The target was GlcG, a bacterial protein, and the sequence used here may represent only one domain of it.

Target sequence: MRAITLDEAVKIINETFAEAKRRNAYPLTAVLLDAGGRMKCAMKQDGASLLRFEVSYGKAYAALAMGRESRQVLQKAKDKPLFMQSFMELADGPMFLEGGGQLIRDNEGEVIGAIATTGDTNEVDDLCAIAGIRASGFKTDHDFSEADMRRLNIKRGKPIEDPEKAGKTHLKTV

The starting design was a minibinder of 64 residues: MRRRVSFRRMQFLNPLIWDRIDEVEEEKGESSDEDLRRVMEEIGREYNVEFIFEGNRIRIVERR

The predicted pose of the binder on its target:
Amino acid sequence: MRAITLDEAVKIINETFAEAKRRNAYPLTAVLLDAGGRMKCAMKQDGASLLRFEVSYGKAYAALAMGRESRQVLQKAKDKPLFMQSFMELADGPMFLEGGGQLIRDNEGEVIGAIATTGDTNEVDDLCAIAGIRASGFKTDHDFSEADMRRLNIKRGKPIEDPEKAGKTHLKTV
Amino acid sequence: MRRRVSFRRMQFLNPLIWDRIDEVEEEKGESSDEDLRRVMEEIGREYNVEFIFEGNRIRIVERR
């Protein structure tokens, strides 16, 4: 398993913020963890609140500890709260159960880290993270064929509802 | 005290537990705490780890 470099982490976060700007999203905080759950890089856009750092950390950690998007961890917690209570103990670290946490994979499907963003809706947070990963030359859980997903044990969640396709973006101010 | 599994071992084991519980739910329509315990015990035997149960708290440790 190779280590994600600082330059790669910064590029992923910069591309994530570029997508947020394109969408006119609320200001985001991004945290990127290496494959071992350790901080690699954290940045926030101007106007993002201080507490969003700890939230983003917990989302990225949840994805690494559970091997799935943090939105799927949230959904499992809603469906089976006692099951998830046990998994929070098994994770042995901070977990925040919200969408916005995404696994970063190399071309072979190996997890090399996770990024999480916080600042807008769960869907926008996830879409920005996914865009940043893709634009930087890496793969997400959404970027493998069904055959590769079975071979690699990748569990892709339902398609993320994109507010732009539904006409629900924030109004731009001048 | 027995040594907790590494982060990488935990990252490998947790999805397996989750997948096995999903399989139980597909077969039975639901899962119970007893199903979760059984799945963890099966995985513990397969991968040479032990799950330590202390009330609602669970730790994964390496077997000797």
């Amino acid at each position: 398993m190779r280590a994600i470099t600082l330059d790669e982490a910064v590029k992923i976060i910069n591309e994530t913020f570029a997508e947020a700007k394109r969408r006119n999203a609320y200001p985001l905080t991004a945290v990127l963890l290496d494959a071992g759950g350790r901080m690699k890089c954290a940045m926030k856009q101007d106007g993002a609140s201080l507490l969003r750092f700890e939230v983003s950390y917990g989302k990225a950690y949840a994805a690494l500890a559970m091997g799935r998007e943090s939105r799927q961890v949230l959904q499992k917690a809603k469906d089976k709260p006692l099951f998830m209570q046990s998994f929070m103990e098994l994770a042995d670290g901070p977990m925040f159960l919200e969408g916005g946490g995404q696994l970063i994979r190399d071309n072979e499907g190996e997890v090399i880290g996770a990024i999480a963003t916080t600042g807008d809706t769960n869907e926008v947070d996830d879409l920005c993270a996914i865009a940043g990963i893709r634009a930087s030359g890496f793969k997400t859980d959404h970027d493998f064929s069904e055959a590769d997903m079975r071979r690699l044990n990748i569990k892709r969640g339902k398609p993320i509802e994109d507010p732009e396709k539904a006409g629900k973006t924030h109004l731009k101010t001048v | 005290m027995r040594r907790r599994v590494s982060f990488r071992r935990m990252q490998f084991l947790n999805p397996l537990i989750w997948d096995r519980i999903d399989e139980v739910e597909e077969e039975k329509g639901e899962s119970s705490d007893e199903d979760l315990r059984r799945v963890m015990e099966e995985i513990g035997r397969e991968y040479n780890v032990e799950f330590i149960f202390e009330g609602n708290r669970i730790r994964i440790v390496e077997r000797r």

The site was largely helical, comprising target residues Y61 to M66, Q72 to K76 and L82 to A91, with neighbouring loops contributing A35 to G37, R68, K80 and D92, among others. The binder met it with its first helix, part of its second helix and two strands. Nothing was measured: all structures and effects on binding were computed. Each variant was built on, and compared with, the current lead, which was initially the starting design.

## Variant 1: D33→M

The prediction for D33→M was a gain in affinity. The aspartate, in the binder's second helix, had made no stable contact with the target, whereas methionine lay against target L82 and F83. Covering these hydrophobic residues with a flexible, nonpolar side chain probably outweighed the loss of a salt bridge between binder E25 and target K76. This variant became the current lead.

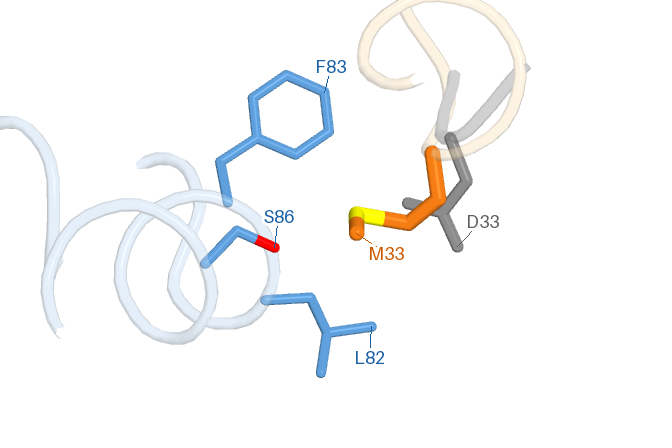
D33→M near target L82, F83 and S86, with the old side chain in gray, the new one in orange and target residues in blue. Dashes in these pictures mark polar contacts in a single prediction; the text goes by what most predictions agree on, which may be fewer bonds.

## Variant 2: F7→G, R8→K, N56→E

Carrying F7→G, R8→K and N56→E, the design was predicted to bind far more weakly than the current lead. In the first helix, F7 had rested on target A35, G36, G37, Y61 and L64, while R8 had touched target M1 and formed a salt bridge with E110. Neither replacement held a contact, nor did E56, in a loop that had only grazed target E89. Removing the ring was a plausible cause, though not an isolated one. The variant was discarded.

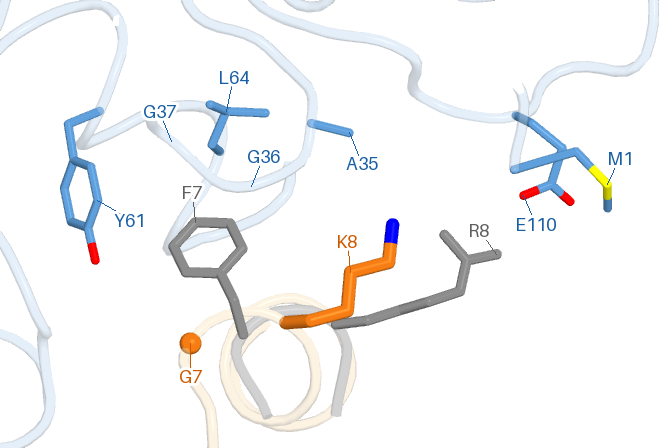
F7→G and R8→K beside target M1, A35 to G37, Y61, L64 and E110.

## Variant 3: R4→M, D19→N, I60→E

When R4→M, D19→N and I60→E were made, modelled binding was severely compromised. M4 could not form the salt bridge with target D92. N19 still hydrogen-bonded to target N153, but its link to R68 fell from a salt bridge to a hydrogen bond. On the second strand, the charged E60 abandoned the hydrophobic contact with target L90. Any of these could have contributed, and none was kept.

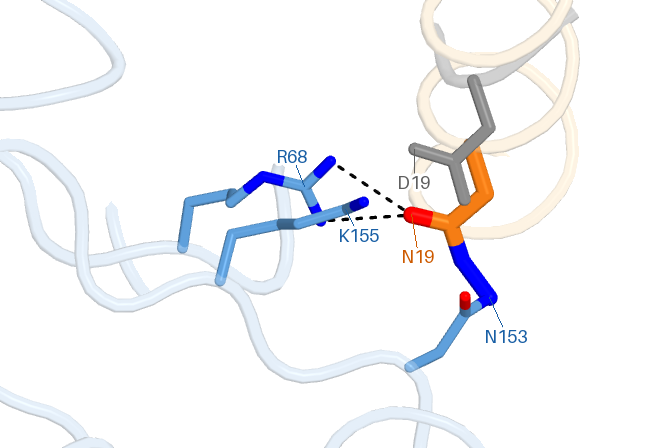
D19→N with target R68, N153 and K155.

## Variant 4: W18→Q, D19→T, R57→Y

With W18→Q, D19→T and R57→Y in place, the binder was expected to hold the target far more loosely, although the complex could not be modelled reliably. In the current lead, W18 spanned target M66, R68, V73, K76 and F87, D19 paired with target R68, and R57 only brushed target E89. Losing a broad ring and the adjacent charge may have undermined the first helix's hold, but the new contacts were unknown. The lead stood.

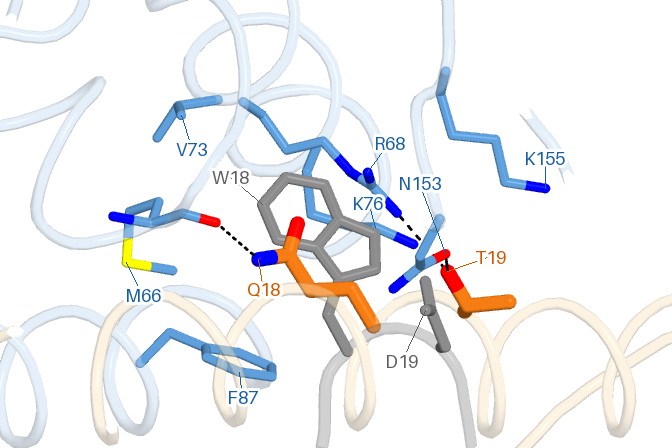
W18→Q and D19→T with target M66, R68, V73, K76, F87, N153 and K155.

## Variant 5: N14→L, L36→F, I58→H

The combination of N14→L, L36→F and I58→H was computed to raise affinity. In the first helix, leucine gave up the hydrogen bonds from N14 to the backbone of target A65 and L90, and nestled among M66, L90 and A91. F36 extended its position's reach from target F83 to S86 and F87. H58 lost contact with target S86 and L90 but hydrogen-bonded to E89. Better hydrophobic coverage at 14 or 36 may have been responsible. All three mutations were carried forward.

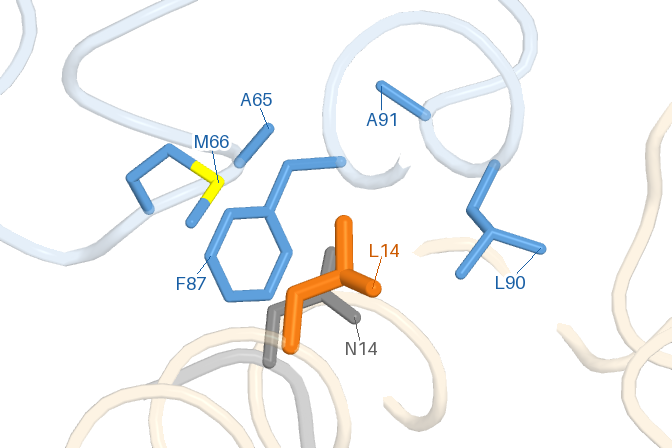
N14→L among target A65, M66, F87, L90 and A91.

## Variant 6: F7→W, M10→Y

Bearing F7→W and M10→Y, the design was a much weaker binder in the model. W7 hydrogen-bonded to the backbone of target A35 and touched A65, but left G37 and L64. One helical turn away, Y10 kept the contacts with target A65 and A91, added L90, and hydrogen-bonded to the backbone of A91 and D92. Binder L14 and I60, however, lost target A91 and L90 respectively, suggesting that the bulkier rings disturbed the surrounding fit. Neither was retained.

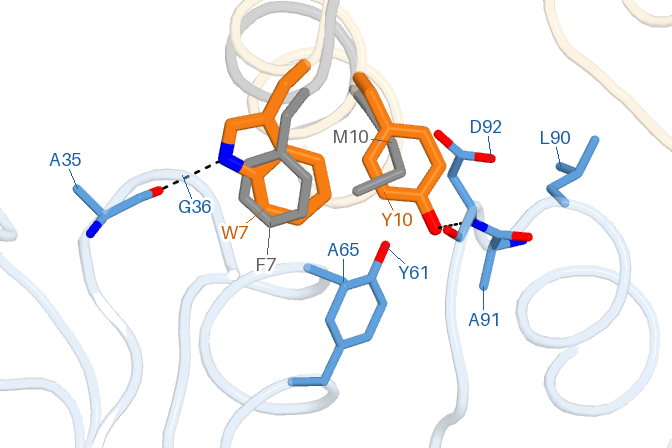
F7→W and M10→Y with target A35, G36, Y61, A65 and L90 to D92.

## Variant 7: W18→D, F36→W

Introducing W18→D and F36→W sharply impaired predicted binding. D18 formed salt bridges with target R68 and K76 but no longer reached V73. W36 kept only target F83, and nearby binder residues S31 and M33 lost some of their contacts. Charge pairing may have been a poor substitute for the large nonpolar surface of W18, or W36 may have fitted badly. The lead was unchanged.

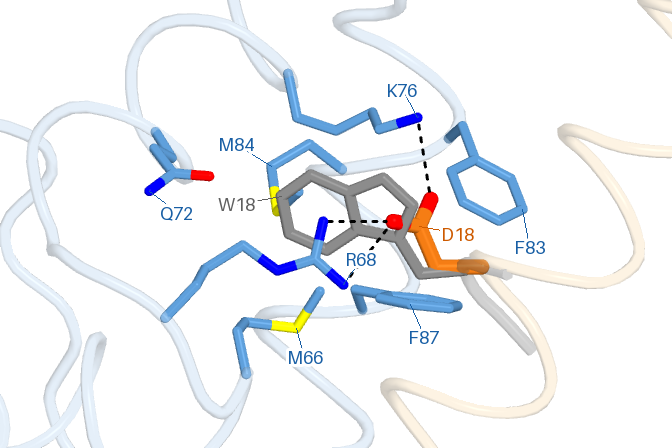
W18→D amid target M66, R68, Q72, K76, F83, M84 and F87.

## Variant 8: F7→L, S32→Y, H58→R

Once F7→L, S32→Y and H58→R were made, the expected grip on the target was much looser. L7 retained target G36 and Y61 but not G37 or L64. Y32 lost its loop position's faint contact with target F83, while R58 gained a salt bridge with target E89. Glycines leave the backbone exposed, and a flat ring may cover it better than a branched side chain does. The variant was set aside.

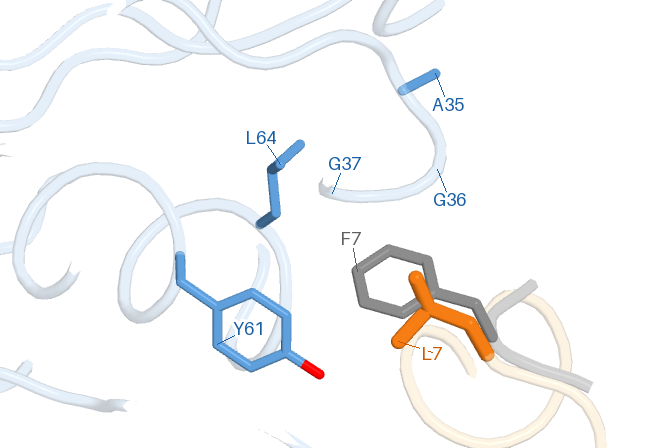
F7→L beside target A35 to G37, Y61 and L64.

## Variant 9: L14→N

The reversion L14→N gave a large predicted loss of affinity. Asparagine recovered its hydrogen bond to the backbone of target A65 and still touched M66, but relinquished L90 and A91. Binder P15 also lost target M66, and binder D19 its salt bridge with target K155. As a lone mutation, this showed that the model preferred leucine here, probably because filling the hydrophobic recess was worth more than a hydrogen bond. L14 stayed.

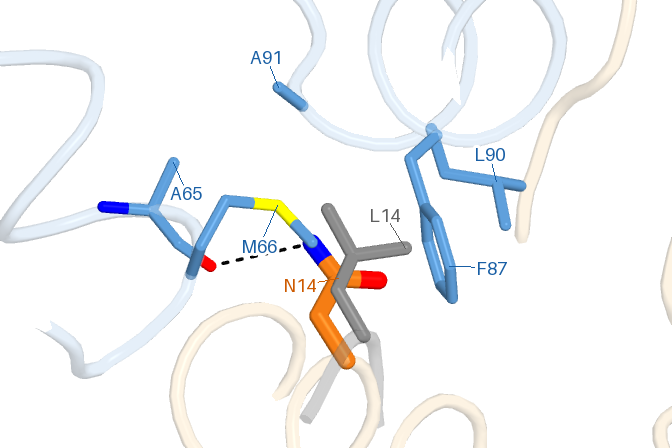
L14→N among target A65, M66, F87, L90 and A91.

## Variant 10: M40→F

Carrying M40→F, the design was predicted to be a weaker binder than the current lead. The methionine, in the second helix, had scarcely reached target L90, whereas phenylalanine contacted both F87 and L90. Binder M33 meanwhile lost target L82, so the ring may have shifted the helix, but the contacts did not clearly explain the decline. M40 was kept.

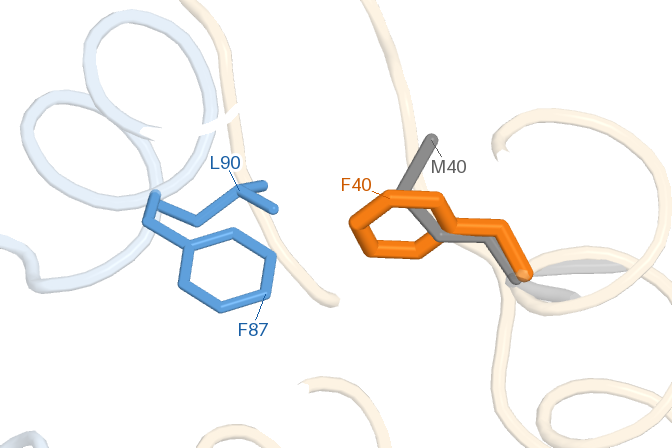
M40→F next to target F87 and L90.

## Variant 11: I17→L, F36→L

When I17→L and F36→L were made, modelled binding was essentially unaffected. L17, in the first helix, met target F87 as isoleucine had, and L36 kept target F83 and F87 while losing S86. Both positions appeared to accept a different hydrophobic side chain, and the ring at 36 seemed dispensable. The current lead was retained.

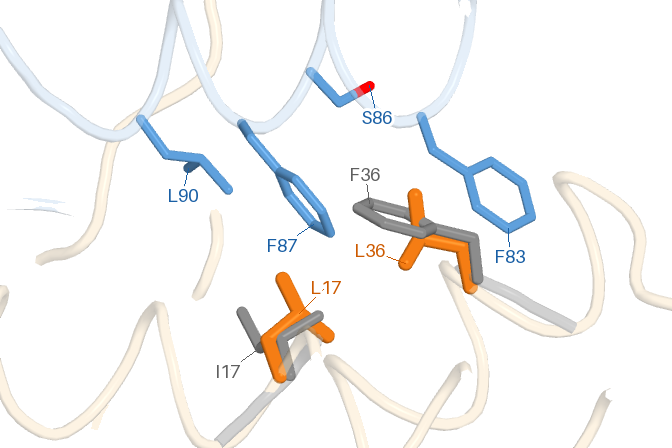
F36→L and I17→L with target F83, S86, F87 and L90.

## Variant 12: R4→K, K28→N, S32→T

With R4→K, K28→N and S32→T, the binder was expected to hold the target more tightly. K4, in the N-terminal loop, preserved the salt bridge with target D92 and also lay against that residue. Position 28 made no lasting contact before or after, and T32, like serine, only skimmed target F83. Such small differences did not readily account for the gain. All three mutations entered the current lead.

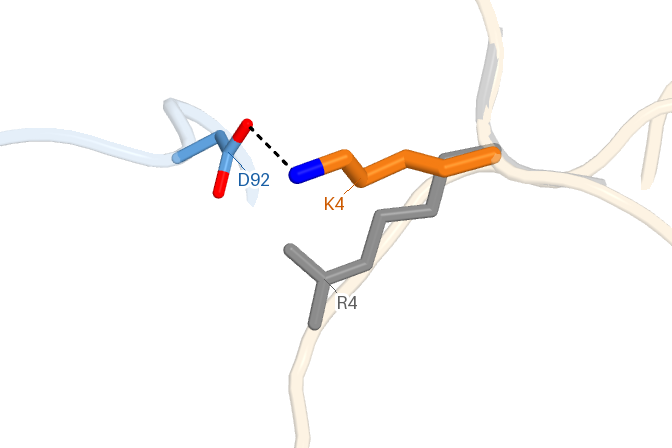
R4→K beside target D92.

## Variant 13: H58→V, I60→M

The computed effect of H58→V and I60→M was higher affinity. Histidine had leaned on target E89, whereas V58 contacted S86 and L90 and hydrogen-bonded to E89 through its backbone. M60 maintained the contact with target L90. Binder R57 gained a salt bridge with target E89, although binder F53 lost target S86 and L90. Valine suits a strand and may have helped seat this one against the target helix, but its effect was not separated from that of M60. Both were adopted.

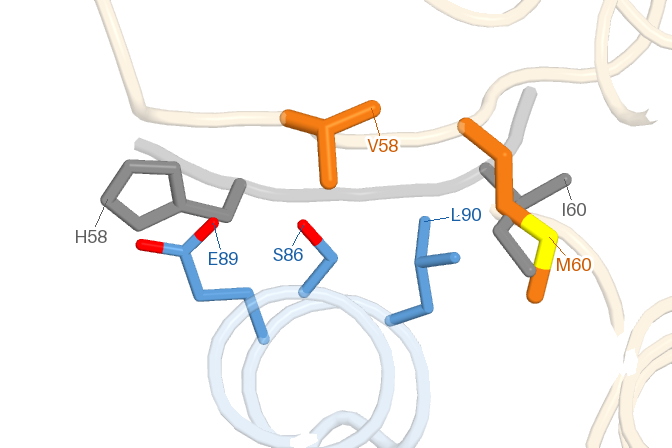
H58→V and I60→M with target S86, E89 and L90, the old binder superimposed on the new pose.

## Variant 14: S31→A, F36→L, N48→G

Bearing S31→A, F36→L and N48→G, the design was predicted to bind about as well as the current lead. A31 lost the side-chain hydrogen bond to target K80 but kept the backbone one, along with the contact with F83. L36 touched only target F83, and loop position 48 remained uninvolved. Neither the hydroxyl at 31 nor the ring at 36 appeared essential. The lead did not change.

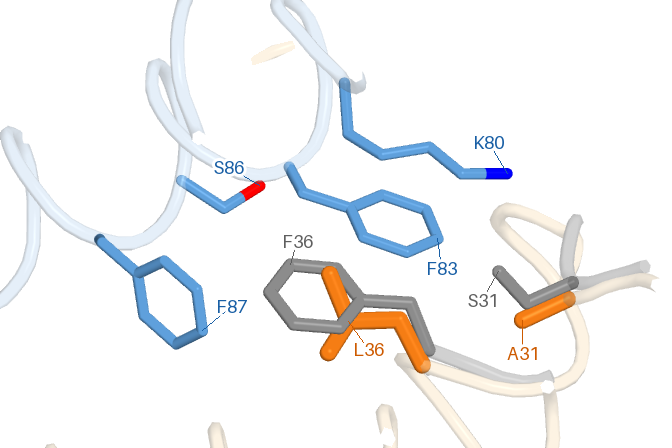
S31→A and F36→L with target K80, F83, S86 and F87.

## Variant 15: F7→I, R8→M, S31→Y

Making F7→I, R8→M and S31→Y greatly weakened modelled binding. Like leucine before it, I7 reached only target G36 and Y61. M8 exchanged the salt bridge with target E110 for a contact with M1. Y31 lay against target K80 and F83 but lost the hydrogen bonds to K80, and it may have displaced binder M33, which left target L82 and F83. Each was a credible cause, and all were dropped.

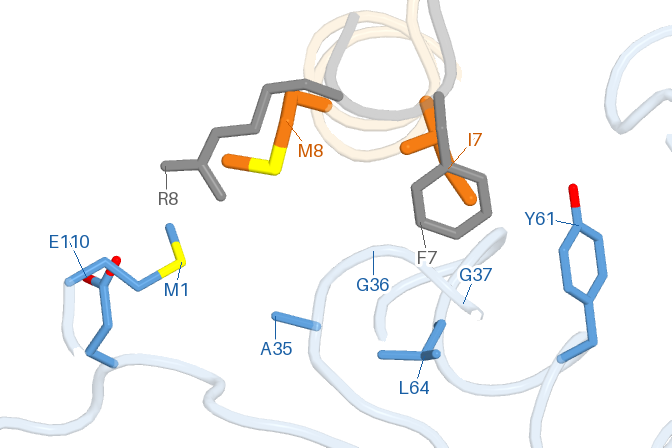
F7→I and R8→M beside target M1, A35 to G37, Y61, L64 and E110.

## Variant 16: F7→V, L14→A

Once F7→V and L14→A were introduced, the predicted hold on the target was far weaker. V7 touched target G36, Y61, L64 and A65 but not G37. A14 met target M66 and F87 but lost L90 and A91, and binder K4 lost its salt bridge with target D92. The smaller side chains probably left both sites underfilled. Neither was carried forward.

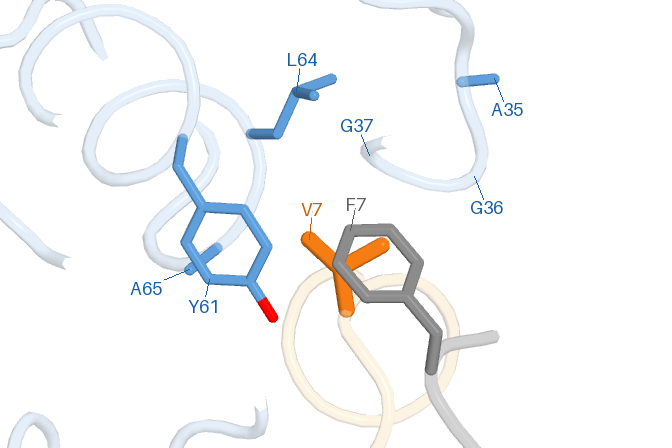
F7→V with target A35 to G37, Y61, L64 and A65.

## Variant 17: R8→E, L14→W, W18→I

For R8→E, L14→W and W18→I, the prediction was a steep fall in affinity, with no trustworthy bound structure from which to read contacts. E8 may have been repelled by target E110, the former partner of R8. Tryptophan may have overfilled the recess at target M66, L90 and A91, and isoleucine was probably too small to cover the surface beneath W18. The lead again stood.

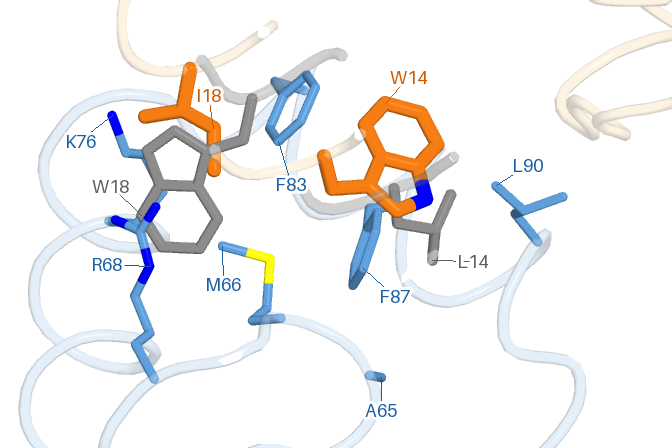
W18→I and L14→W with target A65, M66, R68, K76, F83, F87 and L90.

## Variant 18: R57→H

Carrying R57→H, the design was predicted to bind no differently from the current lead, or very nearly so. On the second strand, histidine stayed against target E89, with a hydrogen bond in place of the salt bridge. A polar contact apparently sufficed at this position. R57 was retained.

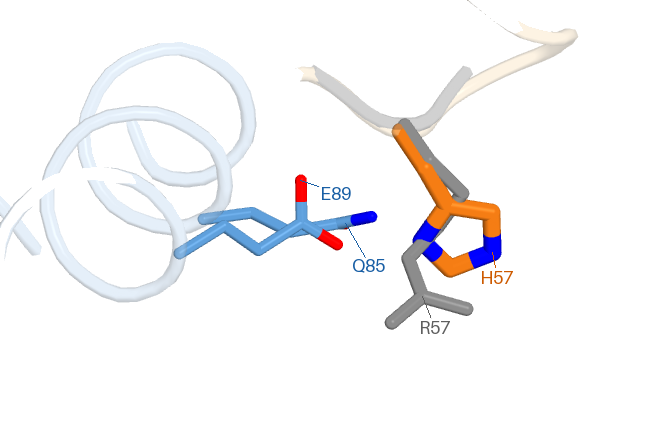
R57→H near target Q85 and E89.

## The final design

The best design overall was variant 13, which was predicted to bind far better than the starting design and had a confidently modelled interface. Relative to the start, it carried R4→K, N14→L, K28→N, S32→T, D33→M, L36→F, I58→V and I60→M.

Final sequence: MRRKVSFRRMQFLLPLIWDRIDEVEEENGESTMEDFRRVMEEIGREYNVEFIFEGNRVRMVERR

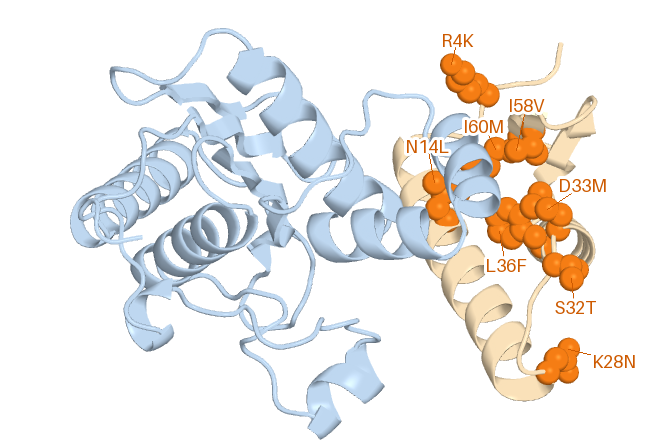
The final complex, with the target in pale blue, the binder in pale orange and side chains that differ from the start as orange spheres.

## What the target wanted from a binder

The predictions favoured a first helix anchored by three hydrophobic residues: F7 over target G36, G37, Y61 and L64; L14 among target M66, L90 and A91; and W18 across target M66, R68, V73, K76 and F87. Every variant that replaced one of these fared much worse in the model, although only L14 was tested alone.

They also favoured methionine at binder position 33, against target L82 and F83, and nonpolar strand residues at 58 and 60, against target L90. Position 17 accepted isoleucine or leucine, and position 36 phenylalanine or leucine. Around this core, the preferred designs paired binder K4 with target D92, R8 with E110, and D19 with R68 and K155, though none of these charges was examined in isolation. Histidine served as well as arginine opposite target E89.

The predictions argued against a polar residue at 14 and a phenylalanine at 40. Less certainly, since these changes came in combination, they argued against resizing the anchors, removing the charges at 4, 8 and 19, placing an acid at 60, or adding bulky rings such as Y10, Y31 and W36. New hydrogen bonds and salt bridges did not rescue variants that had given up hydrophobic fit.